The surface this binder covers is an exposed beta strand, the loop that follows it, and a neighbouring helix that mixes hydrophobic and acidic side chains. It belongs to a Komagataella protein involved in rRNA processing, and the sequence here may be a single domain of it.

Target: MVLPEYQTSLLNKVDGSSTISIGEVKVICSVTGPIEAKPRQELPTQCAIEVNIRPEVGVGSTREKNMEDKLRVVLNGTINKFQYPRQLIQVHLHIISKSQATENNLKDLHACINGAYLALIDANISLLSSFLSTYAVINDDRLIFNPTSEQIQSSISHHLVCFDIKSGRADELLFVDSVGEFTEGELMTVLDQSIEEIESMNKIVRKTITEKVSRDYIWKY

The starting minibinder, 86 residues long: MNKDIIKLLRNNPDVKSAWEFLESLDDGDEIYRPIFIPIPRPNRYLAFELDGKIVNGKMKVDMLVIYLVDKDGKEISIFSKEEEEQ

This is the structural model for those sequences.
Amino acid sequence: MVLPEYQTSLLNKVDGSSTISIGEVKVICSVTGPIEAKPRQELPTQCAIEVNIRPEVGVGSTREKNMEDKLRVVLNGTINKFQYPRQLIQVHLHIISKSQATENNLKDLHACINGAYLALIDANISLLSSFLSTYAVINDDRLIFNPTSEQIQSSISHHLVCFDIKSGRADELLFVDSVGEFTEGELMTVLDQSIEEIESMNKIVRKTITEKVSRDYIWKY
Amino acid sequence: MNKDIIKLLRNNPDVKSAWEFLESLDDGDEIYRPIFIPIPRPNRYLAFELDGKIVNGKMKVDMLVIYLVDKDGKEISIFSKEEEEQ
Repeated sequence: MVLPEYQTSLLNKVDGSSTISIGEVKVICSVTGPIEAKPRQELPTQCAIEVNIRPEVGVGSTREKNMEDKLRVVLNGTINKFQYPRQLIQVHLHIISKSQATENNLKDLHACINGAYLALIDANISLLSSFLSTYAVINDDRLIFNPTSEQIQSSISHHLVCFDIKSGRADELLFVDSVGEFTEGELMTVLDQSIEEIESMNKIVRKTITEKVSRDYIWKY
Repeated sequence: MNKDIIKLLRNNPDVKSAWEFLESLDDGDEIYRPIFIPIPRPNRYLAFELDGKIVNGKMKVDMLVIYLVDKDGKEISIFSKEEEEQ
């Protein structure tokens, strides 16, 4: 019996990985690279970034394509692309269990963003900055971070906020995705309080990275 | 710098006008184009995309997306592409 090692190496090898659970949402992320870019992807002075998000069941749809585009924007701003000219970094996510509390993809995307960060760190990919996102809802004029499924179901708006992190501080705003009923003032409150939430979350994440790769326990809600 | 970015969004006249226009709508939809806001970093912009409508006399935001672009990526809104095809 001969199993050619070369035929399975691409499927069986990743350079970094992570698992995140946030309530019922569970996501696995794998990072491969840097590897040689395909001719059609090749960029002469930087790396190409490939993002693939697979749904819980079946094949990717417009929902996953939308999340891929959003995650790619975050990665384009945070991966040190000029360190990897003519190369490719592949970020693959599998949504094992999606949010059932709402039709929007914000909680799922939040798990994907933070999962990608952990997997990139595990792969030793050079980043210009750390990054983390938060997910919050507004219910009865209250802003609730890390909401329960019941709080999500009764909420009037949903907010995802991502900042980069430099020297333990949230620094640049990388991404916002909001939907529902809210005012400009409420949005600004979301942004202000997300800074504090991200900095608090970063302390927990750094401690977990130092101790072990079993990150599932810090994201359970 | 994070508080400075929030002040920028709060005080940017194009963002303020977009929000005021959306709040002034009666029962009808209005599509906002991307607004690119230079930030105090070389070759960095915030893209701001806001789309909403009036439903039952209340404003509902269908999409608000804010994201950071550098000079190589500021040319195309990737989240409001459907609106550009009409």

All structures and effects described here come from computation, not from experiment.

In the starting model, the binder's third strand pairs with target residues L174 to G180 through backbone hydrogen bonds, while its first helix lies against target M188, L191, D192 and I195. Each candidate is made from the best design so far, which I call the template, and is compared with it. Edited positions always belong to the binder.

The first candidate makes K60R and L64F in strand 3. K60 rests against target E181, while L64 hydrogen-bonds to the S178 backbone and nestles against target F182 and L187. Modelled in complex with the target, the variant is seemingly a much weaker binder. No reliable pose emerges. A phenyl ring may be too bulky for the leucine's space, though the two edits cannot be separated.

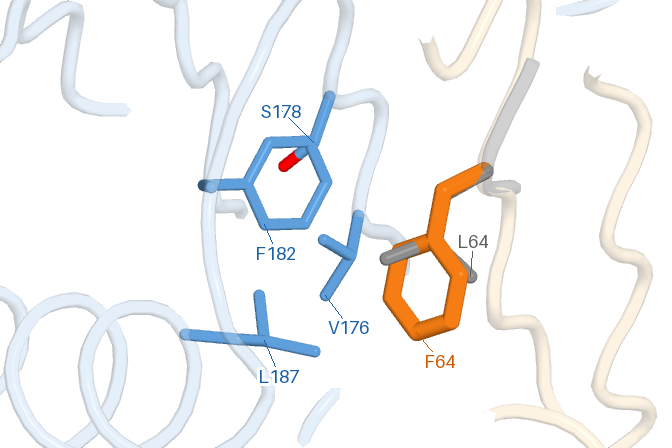
L64F beside target V176, S178, F182 and L187, with the old side chain gray, the new one orange and target residues blue. Throughout, dashed lines are the polar contacts of just the one model drawn; some don't hold up in repeat predictions, and the text doesn't count them.

Next come W19T in helix 2 and K58Y in strand 3. W19 spreads across target F182, T183, E184 and L187, and K58 only grazes E181. For this binder, the pair is predicted to hinder binding severely. The complex cannot be placed with confidence, plausibly because threonine covers so little of the patch that the indole ring occupies.

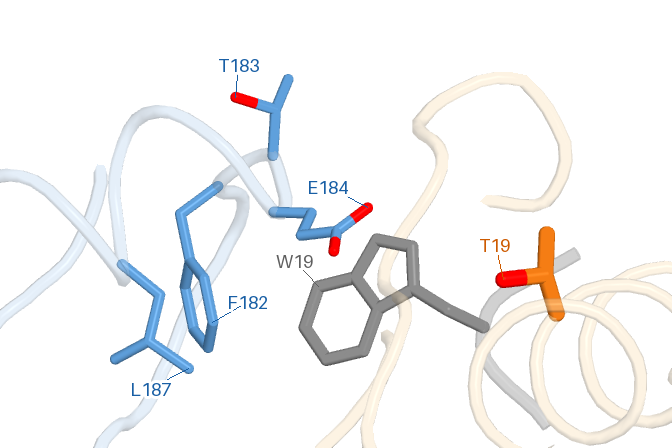
W19T with target F182, T183, E184 and L187.

L64Y and Y67F both alter the pairing strand, where L64 meets target S178, F182 and L187, and Y67 leans on target V73 and F175. In this binder, they sharply reduce computed binding. There is no trustworthy pose to inspect. I suspect a large, polar-tipped ring fits poorly at 64, but losing the hydroxyl at 67 could also matter.

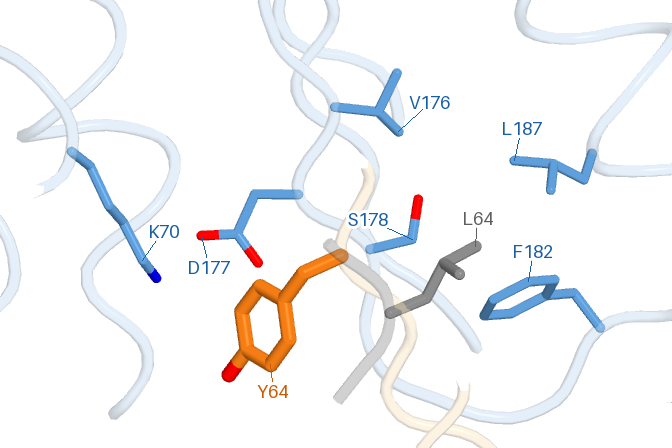
L64Y, overlaid on the earlier design's pose, with target K70, V176, D177, S178, F182 and L187.

Another candidate combines N2A and M63G. N2, at the start of helix 1, touches target F163, A170, D171 and I195 and hydrogen-bonds to the A170 backbone; M63 in strand 3 just brushes target S178. The variant's modelled grip on the target tightens, and it becomes the template. A2 gives up that side-chain hydrogen bond but keeps the same neighbours and its backbone bond to D171, while G63 stays marginal. Binder I6 now reaches target I195, and binder K3 loses its salt bridge to D192. Alanine may let the helix settle more snugly, though either edit could be responsible.

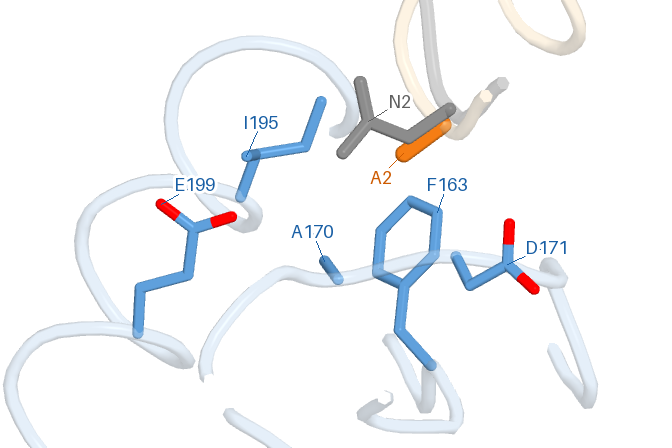
N2A among target F163, A170, D171, I195 and E199.

L64F is now paired with F79S. L64 sits against target S178, F182 and L187, whereas F79 in helix 3 has no lasting contact in this template. Variant versus template, the predicted advantage goes to the template by a wide margin. F64 keeps the leucine's partners and S79 skims target F82 and L128, so the contacts do not explain the drop. Still, every candidate with a ring at 64 has fared badly, which suggests a size limit.

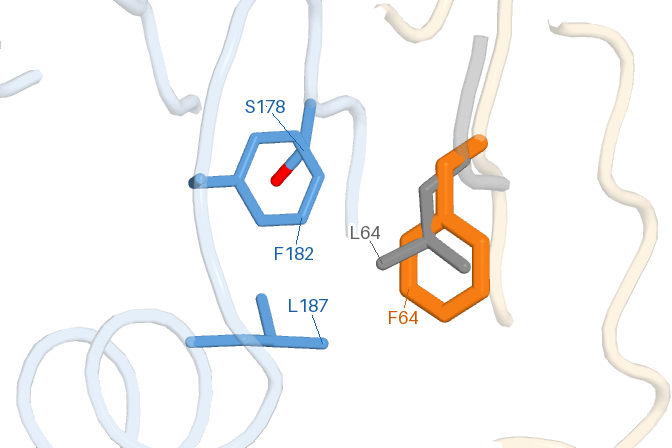
L64F against target S178, F182 and L187.

L46F changes a strand 2 residue that hardly reaches target L173. With it comes V61T, at a valine that bonds to the target G180 backbone and lies against F182. The modelled variant appears to be a far weaker binder. It finds no dependable pose, and either a hydroxyl beside F182 or extra bulk within the binder's fold could be the cause.

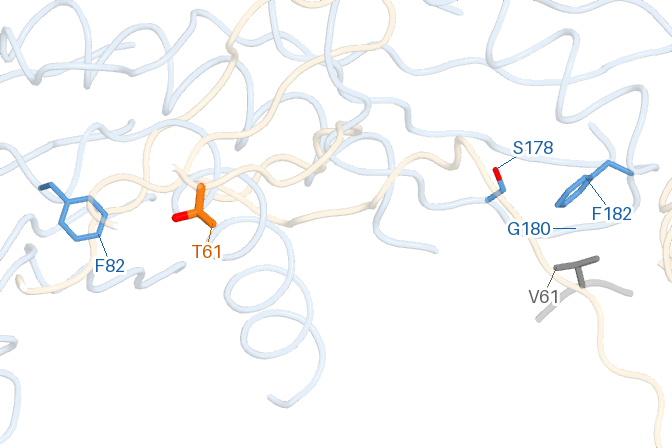
V61T, overlaid on the earlier design's pose, with target F82, S178, G180 and F182.

Then come I6Y and K60D. I6 in helix 1 fits against target L191, D192 and I195, and K60 forms a salt bridge with target E181 in this template. For this binder, the edits are expected to hinder binding. Y6 contacts M188 instead, and D60 only grazes G180 and E181. Binder M59 and I78 pick up target T183 and V73 respectively, but this probably cannot repay the lost isoleucine packing and an acid placed next to an acid.

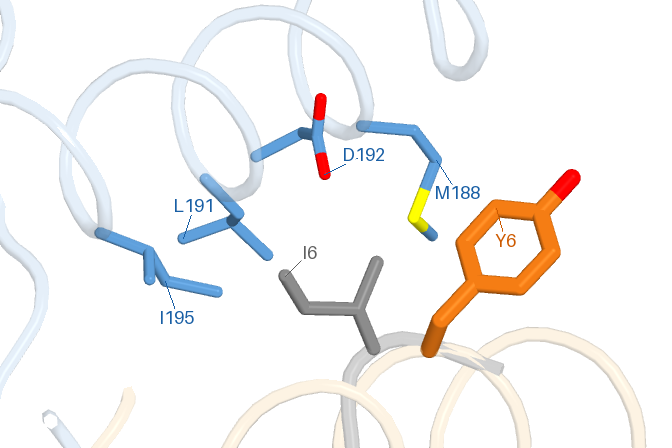
I6Y with target M188, L191, D192 and I195.

L9N is a single edit to a helix 1 leucine resting on target M188. In this binder, it greatly reduces predicted binding. No convincing complex forms. Asparagine is polar and a poor helix former, so it may undermine both the hydrophobic face and the helix that presents it.

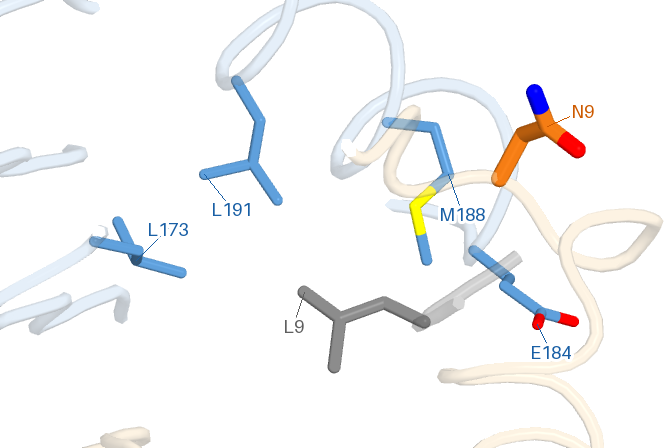
L9N, overlaid on the earlier design's pose, with target L173, E184, M188 and L191.

K3L and L46V change residues in faint contact with target I195 and L173, respectively. The variant's computed grip loosens drastically. Its placement is uncertain, so any explanation is tentative: leucine removes a positive charge near the target's acidic helix, and valine may support the binder's fold less well than L46.

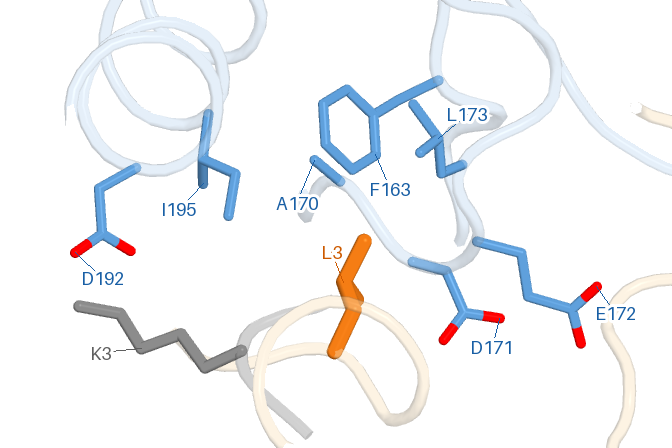
K3L with target F163, A170, D171, E172, L173, D192 and I195.

L9K comes with I66L. L9 lies on target M188, and I66 in strand 3 meets target V176 through both backbone and side chain. Against this variant, the template holds a large advantage in predicted binding. The variant has no settled pose. Together with L9N, this suggests that position 9 needs a hydrophobic residue, although losing a strand-favouring branched side chain at 66 may contribute.

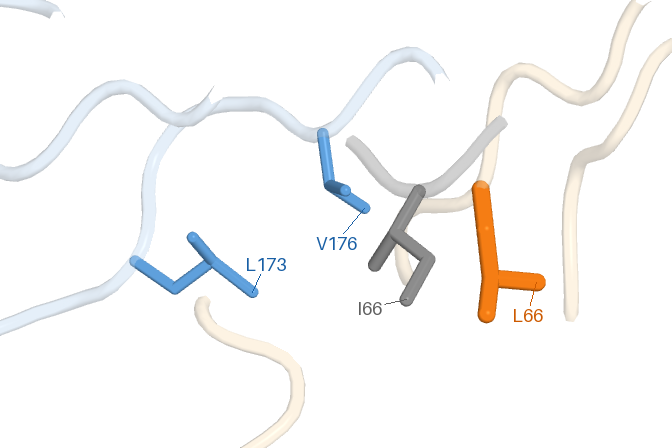
I66L beside target L173 and V176.

K3R, on its own, replaces the helix 1 lysine that just brushes target I195. Modelled with the target, this variant is seemingly a stronger binder, and it becomes the template. R3 forms salt bridges with target D192 and E196 and lies along I195, while binder Y67 slips off target V73. Arginine's reach and broad charged group probably engage these acids more readily than lysine does.

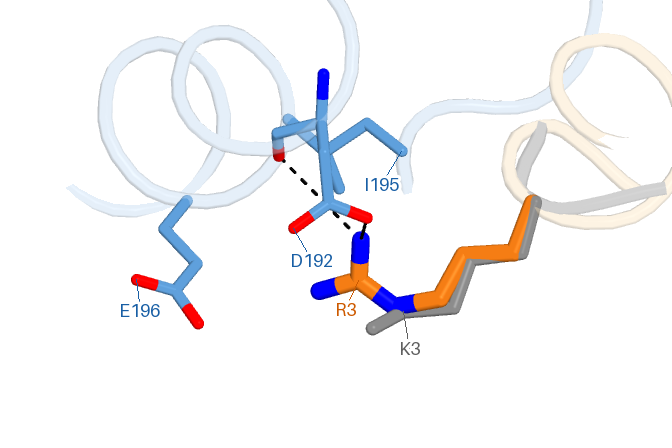
K3R with target D192, I195 and E196.

R3K reverses that edit, at the arginine bridging target D192 and E196, and E82S changes a helix 3 residue with no regular target partner. For this binder, the combination hinders modelled binding. K3 retains D192 and I195 but not E196, and S82 remains unengaged. This fits the idea that arginine matters, although E82S is not tested alone.

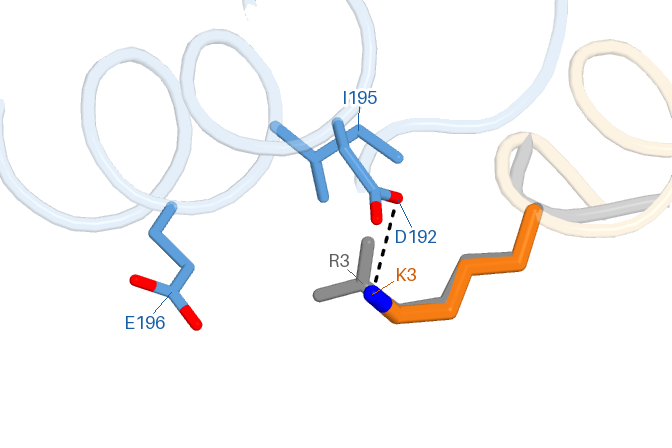
R3K with target D192, I195 and E196.

N11E alters a helix 1 position without stable target contact, and W19L replaces the tryptophan lying over target F182, T183 and E184. In this binder, the two are predicted to reduce binding steeply. E11 finds no partner, and L19 holds only E184. As with threonine, the likely problem is lost coverage, so being hydrophobic may not be enough at 19.

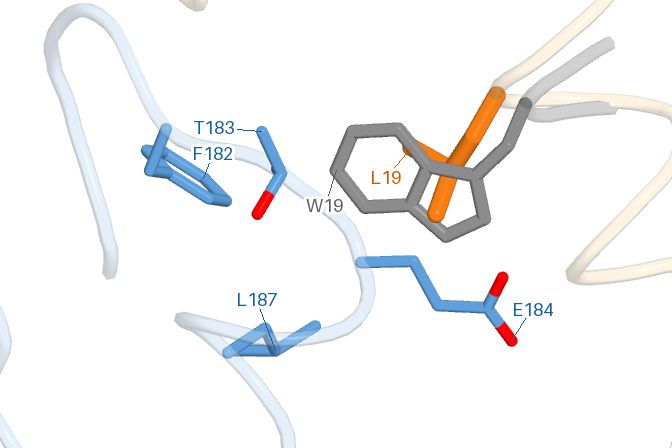
W19L with target F182, T183, E184 and L187.

V61T returns alongside F79W. V61 contacts target G180 and F182, while F79 now grazes target Q41. The variant's predicted grip loosens. T61 keeps the valine's contacts, W79 makes no persistent ones, and binder L64 stops packing against target S178. A polar group beside F182 may be unfavourable, which fits both V61T candidates, but neither isolates it.

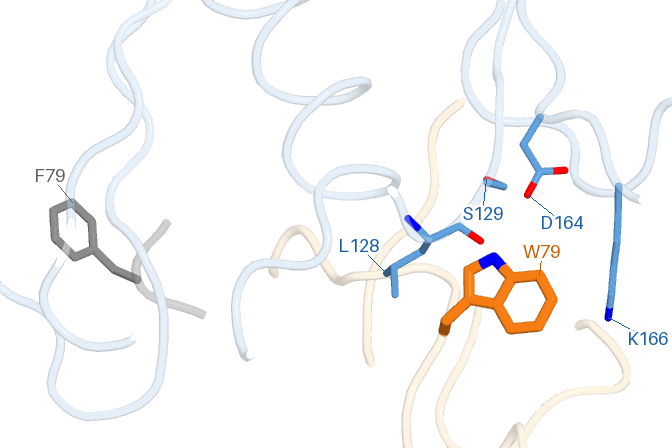
F79W, with the old binder overlaid on the new pose, near target L128, S129, D164 and K166.

K58R alone swaps one positive residue for another in strand 3, where the lysine lightly touches target E181. Between variant and template, computed binding strongly favours the template. R58 touches E181 just as lightly, and binder Y67 regains target V73, so the contacts leave this large loss unexplained.

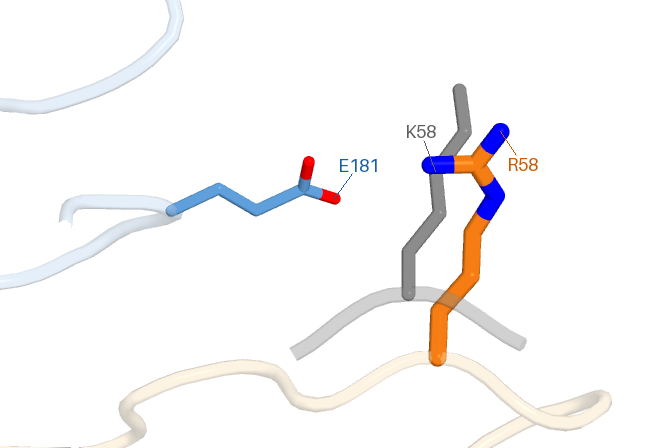
K58R beside target E181.

N12D, in a loop, and L22F, in helix 2, change residues that have no sustained contact with the target. The modelled variant appears to be a stronger binder and is carried forward as the template. Neither new side chain engages the target. Elsewhere, binder Y67 recovers target V73 and binder L68 gains a backbone hydrogen bond with L174, while binder L9 leaves M188. The benefit is presumably indirect, perhaps through the binder's internal packing, and cannot be assigned to either edit.

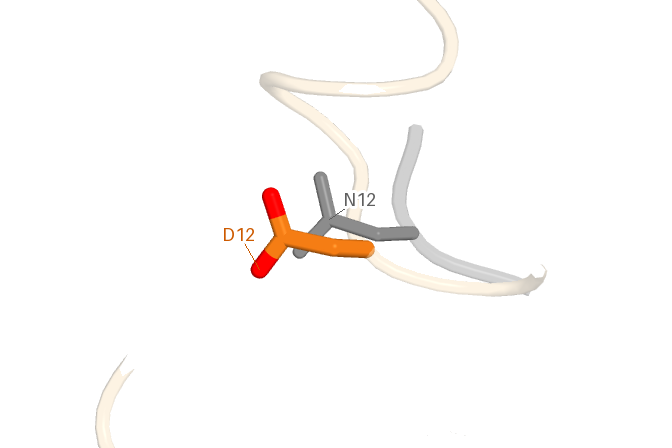
N12D, with no target residue close enough to be drawn.

E82Q removes a charge from helix 3, at a glutamate that makes no consistent target contact. For this binder, the edit is predicted to be about binding-neutral, and the template stays. Q82 is likewise unengaged, and binder M59 loses target T183. The charge is probably too peripheral to matter much.

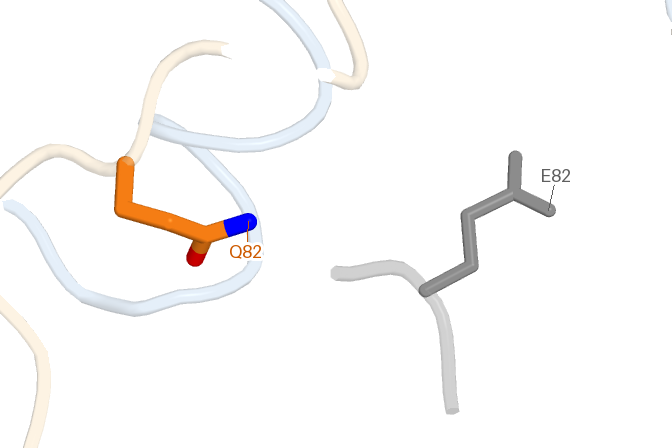
E82Q, with the old binder overlaid on the new pose and no target residue near enough to draw.

K58R is then combined with I78D in helix 3. K58 skims target E181, and I78 skims target V73. In this binder, the pair markedly reduces expected binding. R58 now forms a salt bridge with E181 and D78 has no stable contact, while binder L9 regains target M188 and binder M59 loses T183. K58R already fared badly alone, so the aspartate need not be to blame, and a new salt bridge evidently does not guarantee a better prediction.

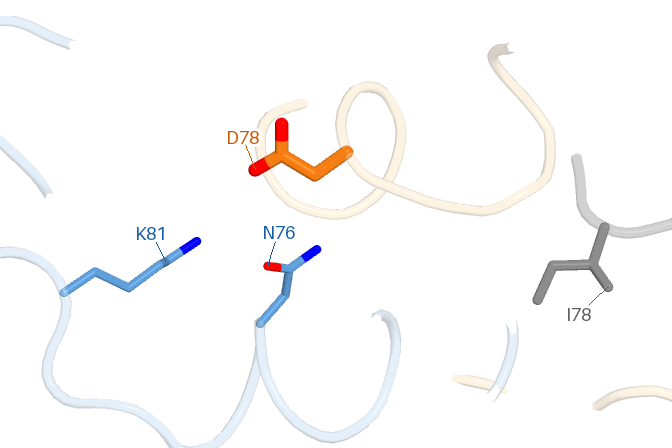
I78D, with the old binder overlaid on the new pose, near target N76 and K81.

The best design overall carries N2A, K3R, N12D, L22F and M63G. It is predicted to bind far better than the start, and its interface is modelled with confidence.

Its sequence: MARDIIKLLRNDPDVKSAWEFFESLDDGDEIYRPIFIPIPRPNRYLAFELDGKIVNGKMKVDGLVIYLVDKDGKEISIFSKEEEEQ

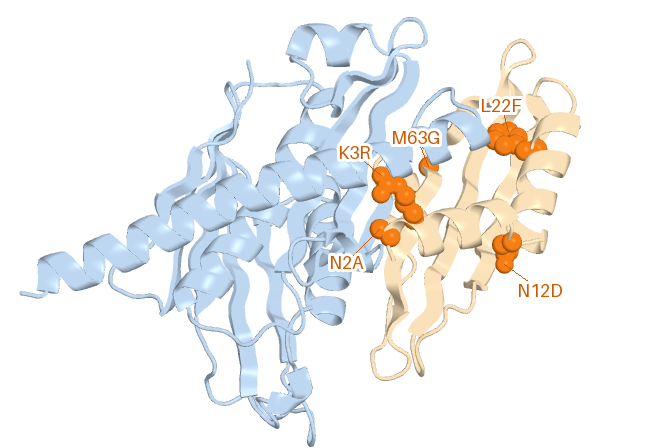
The whole final complex, with the target pale blue, the binder pale orange and side chains that differ from the start as orange spheres.

For this target, the predictions favour a paired strand with a helix packed alongside. Binder V61, L64, I66 and L68 make backbone hydrogen bonds to target G180, S178, V176 and L174, and their medium-sized aliphatic side chains appear well suited to that edge. Binder Y67 covers target V73 and F175, and the broad ring of W19 covers target F182 and E184. In helix 1, the favoured pattern is a small residue at 2, arginine at 3 facing the acids around target D192, isoleucine at 6 and leucine at 9. Binder R41 and R44 add salt bridges to target E172, and K60 sits beside target E181.

The predictions argue against aromatic rings at 64, smaller residues at 19, polar residues at 9 or 61, arginine at 58, tyrosine at 6 combined with an acid at 60, and replacing L46. Most of those warnings rest on paired edits, so the firmest are the ones tested alone, L9N and K58R.